# How a Helical Minibinder Meets a Cytochrome c: A Walk Through Its Changes

The surface that this binder covers is a patchwork. Most of it is helical, with one loop crossing it, and oily side chains sit close to positively charged, negatively charged and neutral polar ones. A binder here has to bury grease without leaving charges unanswered. The target is a cytochrome c from Thiomicrorhabdus, shown as a sequence that may be only one domain of the protein. Cytochromes c carry heme and pass electrons along.

The binder is a 92-residue minibinder. Everything below is computed: a structure prediction model's judgement of the interface, not a laboratory assay, settles each outcome.

Target sequence: MRHNTYIGFFLIYSLLTGLWVSNVQAEDKRTTIWLSETERNTVLEEMRQFLVASQAILQGTLDEDIDKVETAAREVGLKQLRGMSAELSAKLPQEFKAWGPQVHQEFEEIANEAATLGDANEILNRLAKLQTLCIQCHATYRLERD

Starting binder sequence: SAEDDRAELEKVKALLESGNDEAAIKILKEIIKKAEADESELSKQAKQLLFIIKDFMEQDGFDPDDPEDIEILLMLLLFLIQIVESEIEDAQ

This is the structural model for those sequences.
């Protein structure tokens, strides 16, 4: 009779759920940036564009497709930097505002390397340096809808 | 002072907007030179952006007669001005 097997599963499941670590969570120390829905969507869309470009650069480097690397990086380089309204600028920390142009510049430098020497190690070193900026910002700030 | 720095950057912006690109770039190079010599009161973040401007202007492909390059320069300058303005407001 298999009733004891199912009872044993329920008791084990209950014990596992009863072993929860209650509220032992590190406090979220990220700075909240309060944005309108439209402002937040604009920033998040740009973050998705950076992620797509980063993956394409990595994949293009692995495939030895230097033209793909240049194209992907250039599409998020300095020519794609967009200005901020005075209203948006007032909501953003100074450090956040400096990171935007810096990210676009780092992508531009990857594109320039791809267009000149095309050294895979240099491209990957620059991509790694750029991802350090991504990590710093994402560890510091969170975007919330006001 | 930070207000003097903002005013000087606004002058550069006005020169670029009116098509006086050579004069604007000359003043930008002087601002960069002061920052490199530690003779500037610009903040770390403002200097960071200023040196992005320097690196852009020093690229082999930079052409002050190319309207796209001037547009990029204007955009970088606008970010720099916004940073300096925020710093002035925070100090008040």
């Amino acid at each position: 009779m298999r009733h004891n097997t199912y009872i044993g599963f329920f008791l084990i499941y209950s014990l596992l759920t009863g072993l929860w670590v209650s509220n032992v969570q590190a406090e979220d120390k990220r700075t909240t940036i309060w944005l309108s829905e439209t402002e937040r969507n604009t920033v998040l869309e740009e973050m998705r564009q950076f992620l797509v470009a980063s993956q394409a650069i990595l994949q293009g480097t692995l495939d030895e497709d230097i033209d793909k690397v240049e194209t992907a990086a250039r599409e998020v380089g300095l020519k794609q930097l967009r200005g901020m309204s005075a209203e948006l600028s007032a909501k953003l920390p100074q450090e956040f505002k400096a990171w935007g142009p810096q990210v676009h510049q780092e992508f531009e430098e990857i594109a320039n390397e791809a267009a000149t020497l095309g050294d895979a190690n240099e491209i990957l070193n620059r991509l790694a340096k750029l991802q350090t900026l991504c990590i710093q910002c994402h560890a510091t700030y969170r975007l919330e809808r006001d | 002072s930070a207000e003097d720095d903002r005013a000087e950057l606004e002058k550069v912006k006005a020169l670029l907007e009116s098509g006086n690109d050579e004069a604007a770039i000359k003043i930008l190079k002087e601002i960069i030179k002061k920052a490199e010599a530690d003779e500037s009161e610009l903040s770390k973040q403002a200097k960071q952006l200023l040196f992005i401007i320097k690196d852009f202007m020093e690229q082999d492909g930079f052409d002050p007669d190319d309207p796209e390059d001037i547009e990029i320069l204007l955009m970088l300058l606008l970010f720099l001005i916004q940073i300096v303005e925020s710093e002035i407001e925070d100090a008040q």

On the target, the oily part of the patch includes Leu78, Leu81, Met84, Ala98 and Pro101. Lys79, Arg82 and Lys97 bring positive charge, Glu95, Glu108 and Glu109 bring negative charge, and Ser89, Gln94, Gln102 and Gln105 are polar but neutral. The binder meets them mainly with its helices 3 and 4. The starting design is the first reference, and each mutant is compared with the best design so far.

## 1. Gln48 to Leu and Glu87 to Asn

This mutant changes Gln48 on helix 3 to Leu and Glu87 on helix 4 to Asn. Its predicted affinity falls, so the reference stays. In the reference, binder Gln48 hydrogen-bonds to the target's Gln102; Leu48 only rests against it. Asn87 does the reverse, turning Glu87's loose contact with target Gln94 into a hydrogen bond. The binder also shifts, and Glu68 loses its salt bridge with target Lys79. An oily side chain is probably a poor partner for polar Gln102, but the two changes cannot be separated.

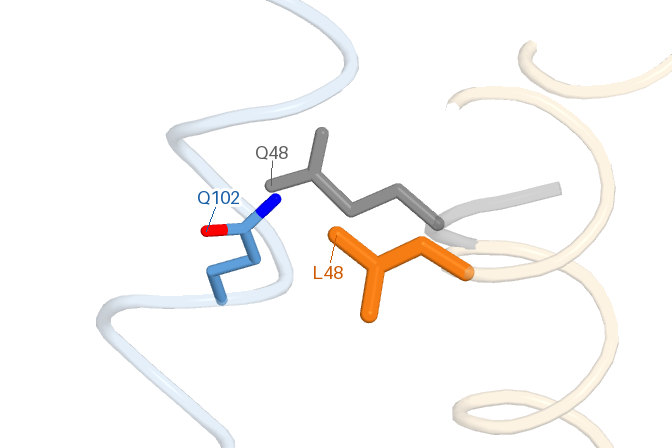
Gln48 to Leu, with the old side chain in gray, the new one in orange and the target's Gln102 in blue. In every panel, a dashed line is a polar contact in that particular model; the text counts only contacts that most of the models share.

## 2. Leu49 to Val, Gln59 to Asn and Leu76 to Glu

Here Leu49 on helix 3 becomes Val, Gln59 in the loop becomes Asn, and Leu76 on helix 4 becomes Glu. The mutant is expected to be a much weaker binder and is not kept. In the reference, Leu49 lies against the target's Pro101, Gln59 grazes Gln105 and Asn112, and Leu76 brushes Leu78, Leu81 and Pro101. The model cannot place the mutant reliably, so there are no new contacts to read. A negative charge at position 76 would suit those oily neighbors badly, which may contribute, though the blame could lie with any of the three.

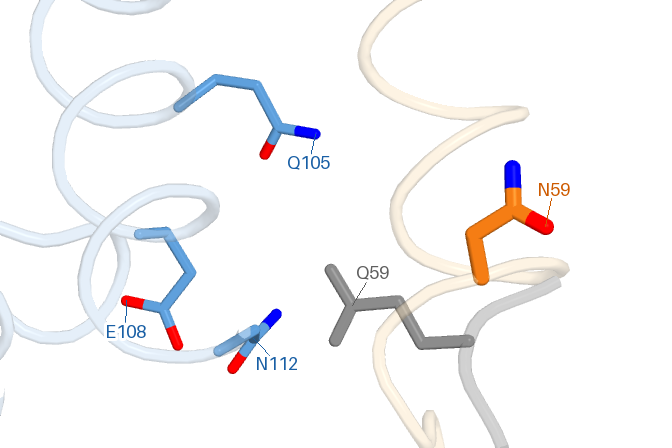
Gln59 to Asn, laid onto the earlier design's pose, near the target's Gln105, Glu108 and Asn112.

## 3. Phe79 to Tyr

A single change on helix 4 adds a hydroxyl group to an aromatic ring. Predicted binding is reduced, and Phe79 remains in the reference. That Phe lies against the target's Leu81, Arg82, Met84 and Pro101. Tyr79 keeps Met84 and Pro101 but trades the other two for Ser89 and Lys97. The binder shifts as well: Glu68 swaps its salt bridge from target Lys79 to Arg82, while Ile72 loses Leu78 and Met75 loses Gly83. The loss of oily contact may outweigh the new polar surroundings.

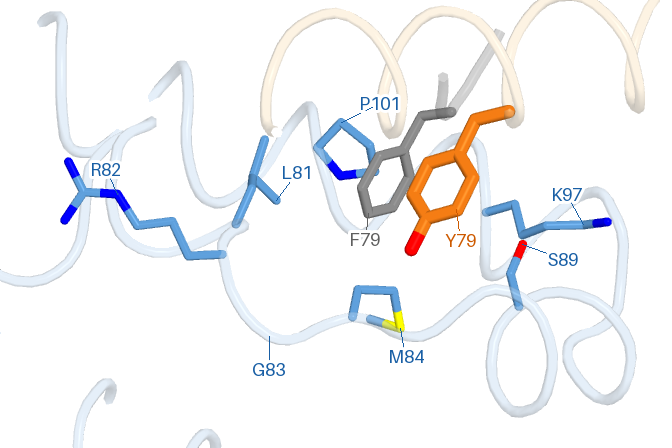
Phe79 to Tyr, with the target's Leu81, Arg82, Gly83, Met84, Ser89, Lys97 and Pro101.

## 4. Gln82 to Leu and Asp90 to Gln

Both changes are on helix 4. Together they are expected to reduce affinity sharply, and neither is carried forward. In the reference, the side chain of Gln82 hydrogen-bonds to the backbone of the target's Met84, and Asp90 hydrogen-bonds to Gln94. No dependable placement emerges for the mutant. Leu cannot form a side-chain hydrogen bond, so the loss of Gln82's bond is a plausible cause, but this pair alone does not prove it.

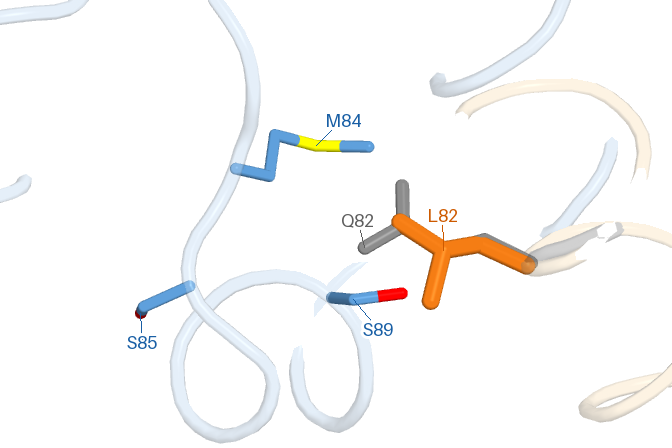
Gln82 to Leu, laid onto the earlier design's pose, near the target's Met84, Ser85 and Ser89.

## 5. Gln82 to Glu

Now the same position receives a negative charge, with nothing else altered. Predicted affinity falls, and Gln82 stays. Glu82 gives up the hydrogen bond to the backbone of target Met84, yet gains one to Ser89 and a salt bridge with Lys97. Elsewhere, Gln45 loses its contact with target Ala98, and Asp55 no longer sits close to like-charged Glu109. On paper this looks like a fair exchange, and the contacts do not explain the drop.

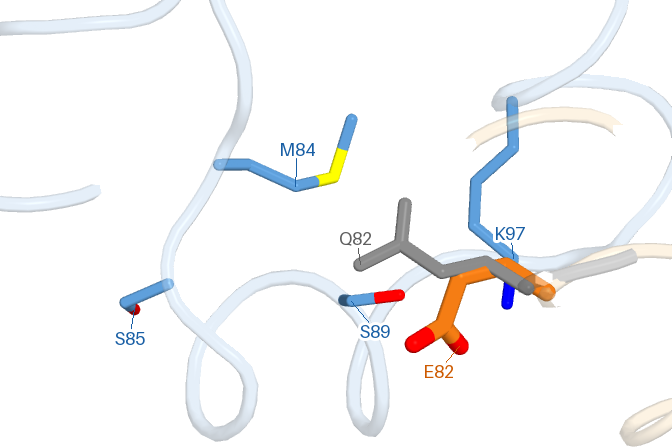
Gln82 to Glu, with the target's Met84, Ser85, Ser89 and Lys97.

## 6. Gln82 to Leu

This mutant carries the Leu at position 82 by itself, with Asp90 intact. It is expected to be a far weaker binder, and the reference is unchanged. Again the model finds no trustworthy placement, so only the old contact, Gln82's hydrogen bond to the backbone of target Met84, can be discussed. This change alone is enough for a large predicted loss, so the earlier pair did not need Asp90 to Gln to fail. The likely reason is that Leu offers this polar spot nothing to bond with.

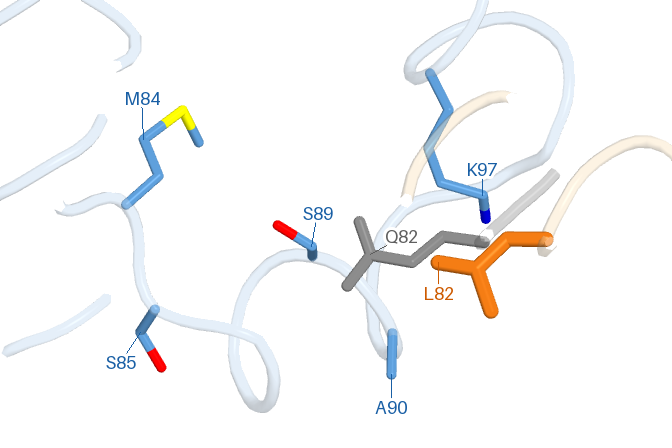
Gln82 to Leu alone, with the target's Met84, Ser85, Ser89, Ala90 and Lys97.

## 7. Gln82 to Thr and Ile83 to Met

Two neighbors on helix 4 change together: Gln82 to the shorter, still polar Thr, and Ile83 to Met. Predicted binding is greatly reduced, and both original residues stay. Gln82 starts with its hydrogen bond to the backbone of target Met84, and Ile83 starts against Lys97 and Ala98. The mutant's position is too uncertain to show what replaces them. Thr can hydrogen-bond but may be too short to replace Gln here; the part played by Met83 is unknown.

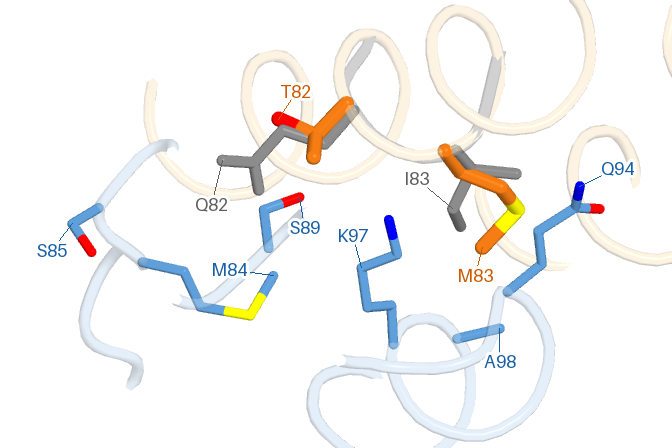
Gln82 to Thr and Ile83 to Met, laid onto the earlier design's pose, near the target's Met84, Ser85, Ser89, Gln94, Lys97 and Ala98.

## 8. Leu49 to Phe and Asp90 to Leu

Leu49 on helix 3 grows into a bulky aromatic, and Asp90 on helix 4 turns oily. Predicted affinity falls by a wide margin, so the starting design is still the reference. There, Leu49 lies against the target's Pro101 and Asp90 hydrogen-bonds to Gln94. The model offers no settled arrangement for the mutant. Leu90 cannot make Asp90's side-chain hydrogen bond, and Phe49 may be too large for its place, but nothing here tells the two effects apart.

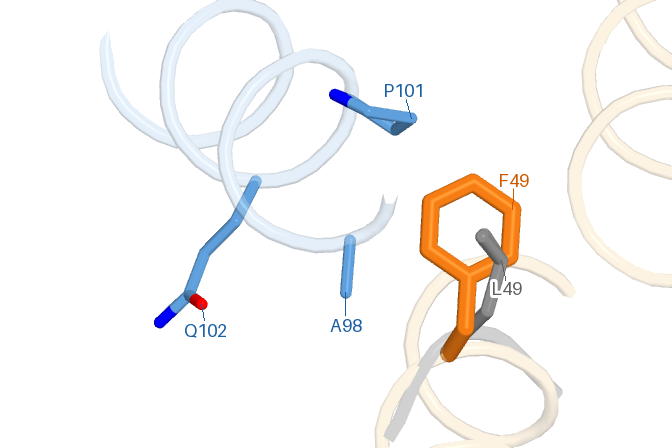
Leu49 to Phe, laid onto the earlier design's pose, near the target's Ala98, Pro101 and Gln102.

## 9. Phe79 to Tyr and Gln82 to Glu

This mutant joins two changes on helix 4 that were each tried alone. The pair is expected to enhance affinity strongly, and it becomes the new reference. Tyr79 now lies against the target's Met84, Ser89, Lys97 and Pro101 and also hydrogen-bonds to Ser89, a bond it lacked on its own. Glu82 forms a salt bridge with Lys97. The binder shifts: Asp55 gains a hydrogen bond to target Gln105, Phe56 moves from Leu78 to Leu81, and Glu68 loses its salt bridge with Lys79. Since each change alone lowers predicted affinity, the gain belongs to the combination. Perhaps the two side chains divide the work, Tyr serving polar Ser89 and Glu answering positive Lys97.

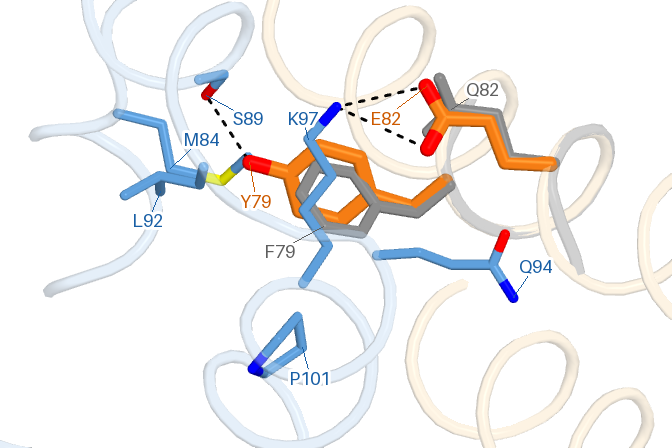
Phe79 to Tyr and Gln82 to Glu, with the old binder laid onto the new pose, near the target's Met84, Ser89, Leu92, Gln94, Lys97 and Pro101.

## 10. Asp55 to Lys

On helix 3, a negative side chain becomes a positive one. Predicted binding is reduced, and Asp55 stays. In the new reference it hydrogen-bonds to the target's Gln105. Lys55 loses that bond but forms a salt bridge with Glu109, a sensible match of charges. The binder shifts, however: Asp69 loses its salt bridge with target Arg82, Phe56 trades Leu81 for Leu78, and Ile72 trades Met84 for Lys79. The new salt bridge probably does not repay the loss of the one at Arg82.

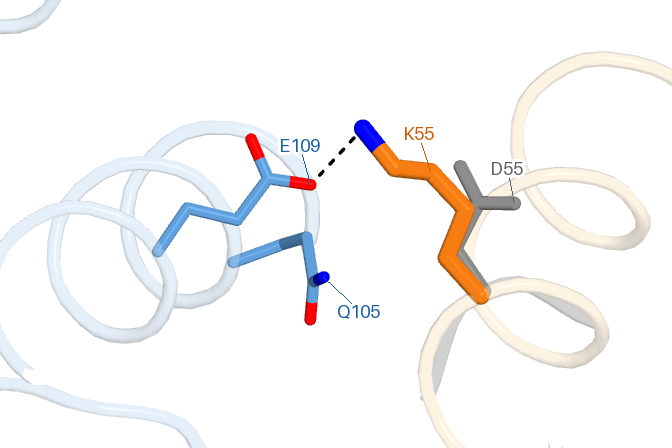
Asp55 to Lys, with the old binder laid onto the new pose, near the target's Gln105 and Glu109.

## 11. Ile52 to Val, Asp55 to Lys and Leu78 to Lys

This mutant trims Ile52, repeats Lys at position 55, and puts Lys at the binder's own position 78, which has no steady contact with the target before or after. It is expected to be a weaker binder, and none of the three changes is kept. Val52 still lies against the target's Pro101, Gln102 and Gln105, as Ile52 does. Lys55 merely rests against Gln105, where Asp55 hydrogen-bonds. Farther off, Gln45 gains a hydrogen bond to target Glu95, but Gln59 loses one to Glu108 and Phe56 loses Leu81. Lys55 is a reasonable suspect, since it also lowers predicted affinity alone.

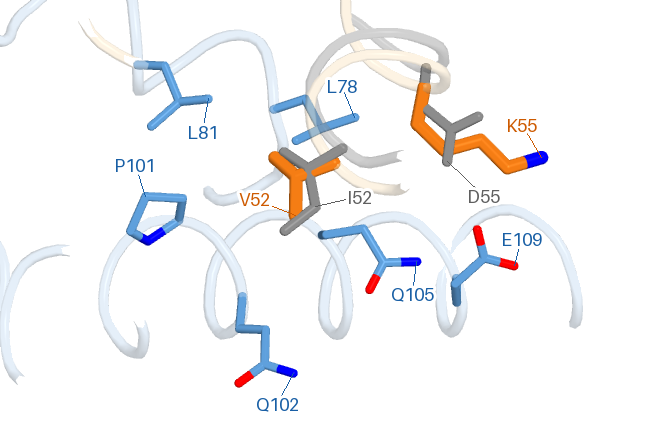
Ile52 to Val and Asp55 to Lys, with the target's Leu78, Leu81, Pro101, Gln102, Gln105 and Glu109.

## 12. Phe51 to Trp and Glu71 to Ser

Both positions lie at the margin of the interface. Predicted affinity falls, and the reference stands. Trp51 on helix 3 only skims the target's Gln105, just as Phe51 does, so the larger ring wins no firmer contact. Glu71 on helix 4 grazes Ala86, and Ser71 touches nothing steadily. Gln48 gains a hydrogen bond to target Gln105, but Phe56 loses Leu81, Ile72 loses Met84 and Met75 loses Ser85. The lost oily contacts may matter more than the new bond; which change brings them about is unclear.

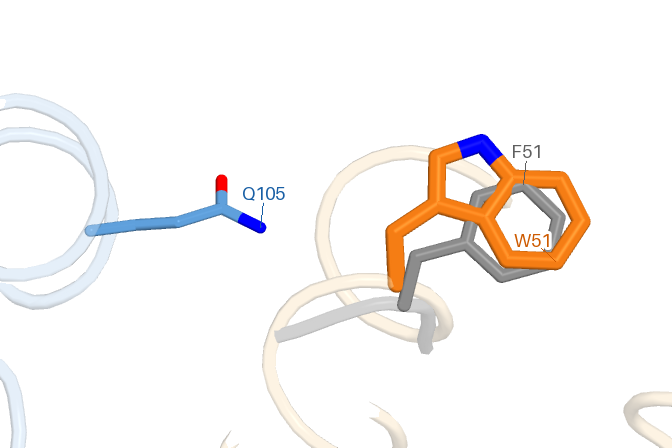
Phe51 to Trp, with the target's Gln105.

## 13. Asp55 to Pro, Phe56 to Leu and Gly61 to Ala

Three changes fall at the end of helix 3 and in the loop after it. The mutant's predicted affinity is far lower, and it is set aside. In the reference, Asp55 hydrogen-bonds to the target's Gln105, Phe56 lies against Leu81 and Arg82, and the backbone of Gly61 hydrogen-bonds to Arg82. After the change, none of the three positions keeps a steady contact. The binder shifts, and Gln59 loses Leu78 and its hydrogen bond to Glu108. Glu68 does regain a salt bridge with target Lys79. Losing a large aromatic and a polar group together probably strips this corner of its hold, though the contributions cannot be divided.

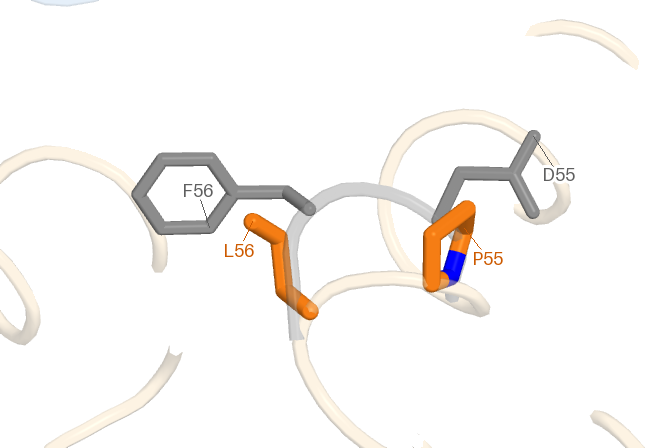
Asp55 to Pro and Phe56 to Leu, with the old binder laid onto the new pose and no target residue close enough to be drawn.

## 14. Glu71 to Asn and Leu76 to Phe

On helix 4, Glu71 loses its charge and Leu76 becomes a bulkier aromatic. Together they are expected to reduce affinity by a large margin, so both originals remain. Leu76 lies against the target's Met84 and Pro101; Phe76 keeps Pro101 and exchanges Met84 for Leu81. Asn71 loses Glu71's slight touch on Ala86. Nearby, Gln48 loses target Gln102, Phe56 loses Leu81 and Ile72 loses Met84. The larger ring may crowd its neighbors, but the pair does not isolate it.

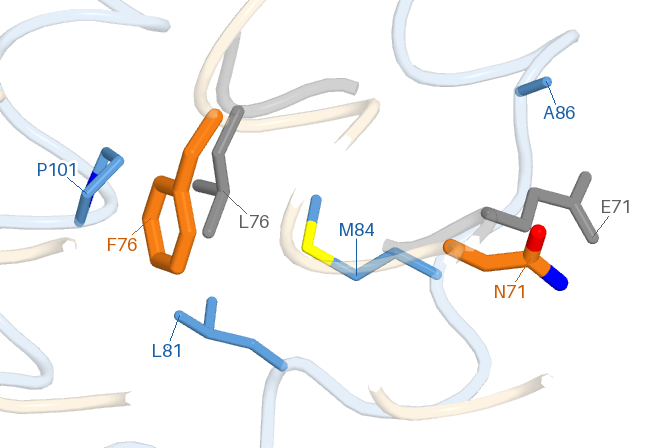
Glu71 to Asn and Leu76 to Phe, with the target's Leu81, Met84, Ala86 and Pro101.

## 15. Asp69 to Glu and Leu76 to Ile

Both changes are conservative: a slightly longer acid at position 69 and a differently branched oily residue at 76. Even so, predicted binding is reduced and the reference holds. Glu69 keeps Asp69's salt bridge with the target's Arg82. Ile76, by contrast, loses Met84 and Pro101 and only skims Leu81. Ile72 also loses target Met84, and Met75 loses Ser85. The thinner oily contact around position 76 is the likelier cause, since the charge pairing survives.

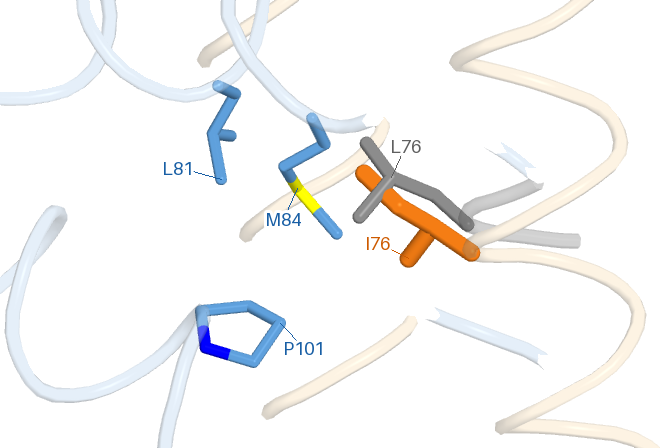
Leu76 to Ile, with the target's Leu81, Met84 and Pro101.

## 16. Ile52 to Val

This time the trim at position 52 on helix 3 comes alone. The mutant is expected to be a stronger binder, and Val52 enters the reference. Val keeps Ile's contacts with the target's Pro101 and Gln105 but gives up Gln102. In return, Gln45 gains a hydrogen bond to target Glu95, and the backbone of Phe51 gains one to Gln105. The smaller side chain may let helix 3 settle more favorably. The result also suggests that Val52 was not what held back the earlier triple mutant.

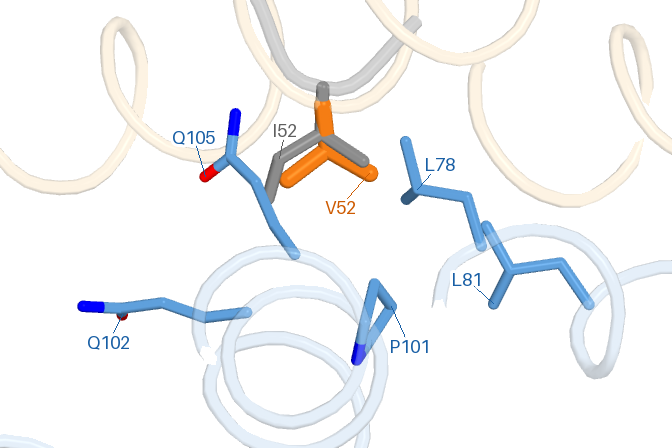
Ile52 to Val, with the target's Leu78, Leu81, Pro101, Gln102 and Gln105.

## 17. Phe56 to Gln, Phe62 to Met and Tyr79 to Glu

All three changes remove an aromatic ring. Predicted affinity falls steeply, and all three rings stay. In the reference, Phe56 lies against the target's Leu81 and Arg82, Phe62 in the loop grazes Arg82, and Tyr79 touches Met84, Ser89, Lys97 and Pro101 while hydrogen-bonding to Ser89. The model gives no reliable position for the mutant. Polar or charged replacements probably cannot cover the oily surface that Phe56 and Tyr79 cover, but the three losses are not separable.

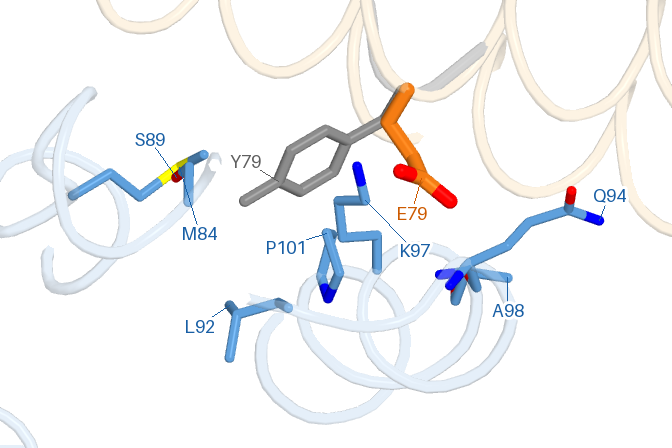
Tyr79 to Glu, laid onto the earlier design's pose, near the target's Met84, Ser89, Leu92, Gln94, Lys97, Ala98 and Pro101.

## 18. Glu68 to Lys, Ile72 to Val and Ile83 to Asn

Three changes run along helix 4: a reversal of charge, a trim, and an oily residue made polar. Predicted affinity rises, and all three join the reference. Glu68 has no steady contact beforehand, whereas Lys68 rests against the target's Arg82. Val72 keeps Leu81 and Arg82 but loses Met84. Asn83 only grazes Gln94 and Ala98, where Ile83 lay against Ala98. Elsewhere, Leu49 gains target Ala98 and Leu76 gains Leu81, while Ser86 loses its hydrogen bond to Gln94. Lys beside Arg is no charge match, so the extra oily contacts are the likelier help; no single change can claim the gain.

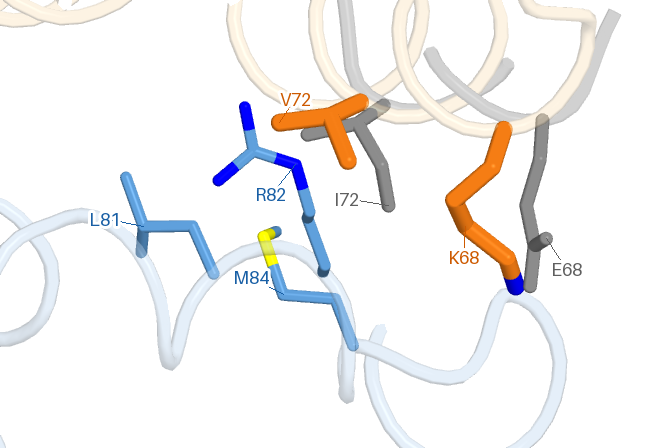
Glu68 to Lys and Ile72 to Val, with the target's Leu81, Arg82 and Met84.

## The overall best

The last mutant is the best design overall, and it is predicted to bind far more strongly than the starting design. It carries Ile52 to Val, Glu68 to Lys, Ile72 to Val, Phe79 to Tyr, Gln82 to Glu and Ile83 to Asn.

Final binder sequence: SAEDDRAELEKVKALLESGNDEAAIKILKEIIKKAEADESELSKQAKQLLFVIKDFMEQDGFDPDDPKDIEVLLMLLLYLIENVESEIEDAQ

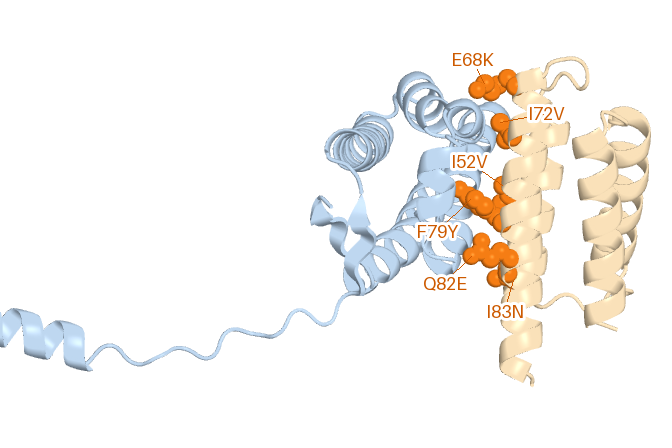
The whole final complex, with the target in pale blue, the binder in pale orange and the side chains that differ from the start as orange spheres.

## What this target wants from a binder

The predictions favor a binder that treats positions 79 and 82 as a unit. Tyr79 reaches the target's Ser89 while covering Met84 and Pro101, and Glu82 pairs with Lys97. Either change alone lowers predicted affinity, so they are best introduced together. Leu at 82 is to be avoided, and Thr there also fared badly, though alongside another change.

Around this pair, the predictions favor oily side chains of the right size. Leu76 faces target Leu81, Met84 and Pro101, and Glu, Phe and Ile there all accompanied losses. Leu49 faces Ala98 and Pro101, and both Val and Phe went with large losses. Phe56 covers Leu81 and Arg82, and neither Leu nor Gln looked like a good substitute. Every one of those mutants carried other changes, so these are leanings rather than proofs. Smaller can be better, however: Val52 is favored on its own, and Val72 as part of a group.

Charge needs the same care. Asp69 pairs with target Arg82, and Glu can keep that bond. Asp55 serves Gln105 better than Lys does, even with Glu109 nearby, so a new salt bridge is no guarantee of a gain. Lys68 and Asn83 are acceptable in the best design, but their separate worth is untested. Overall, the predictions favor a snug oily core, polar groups matched to partners at its edge, and caution with any change that shifts the whole binder.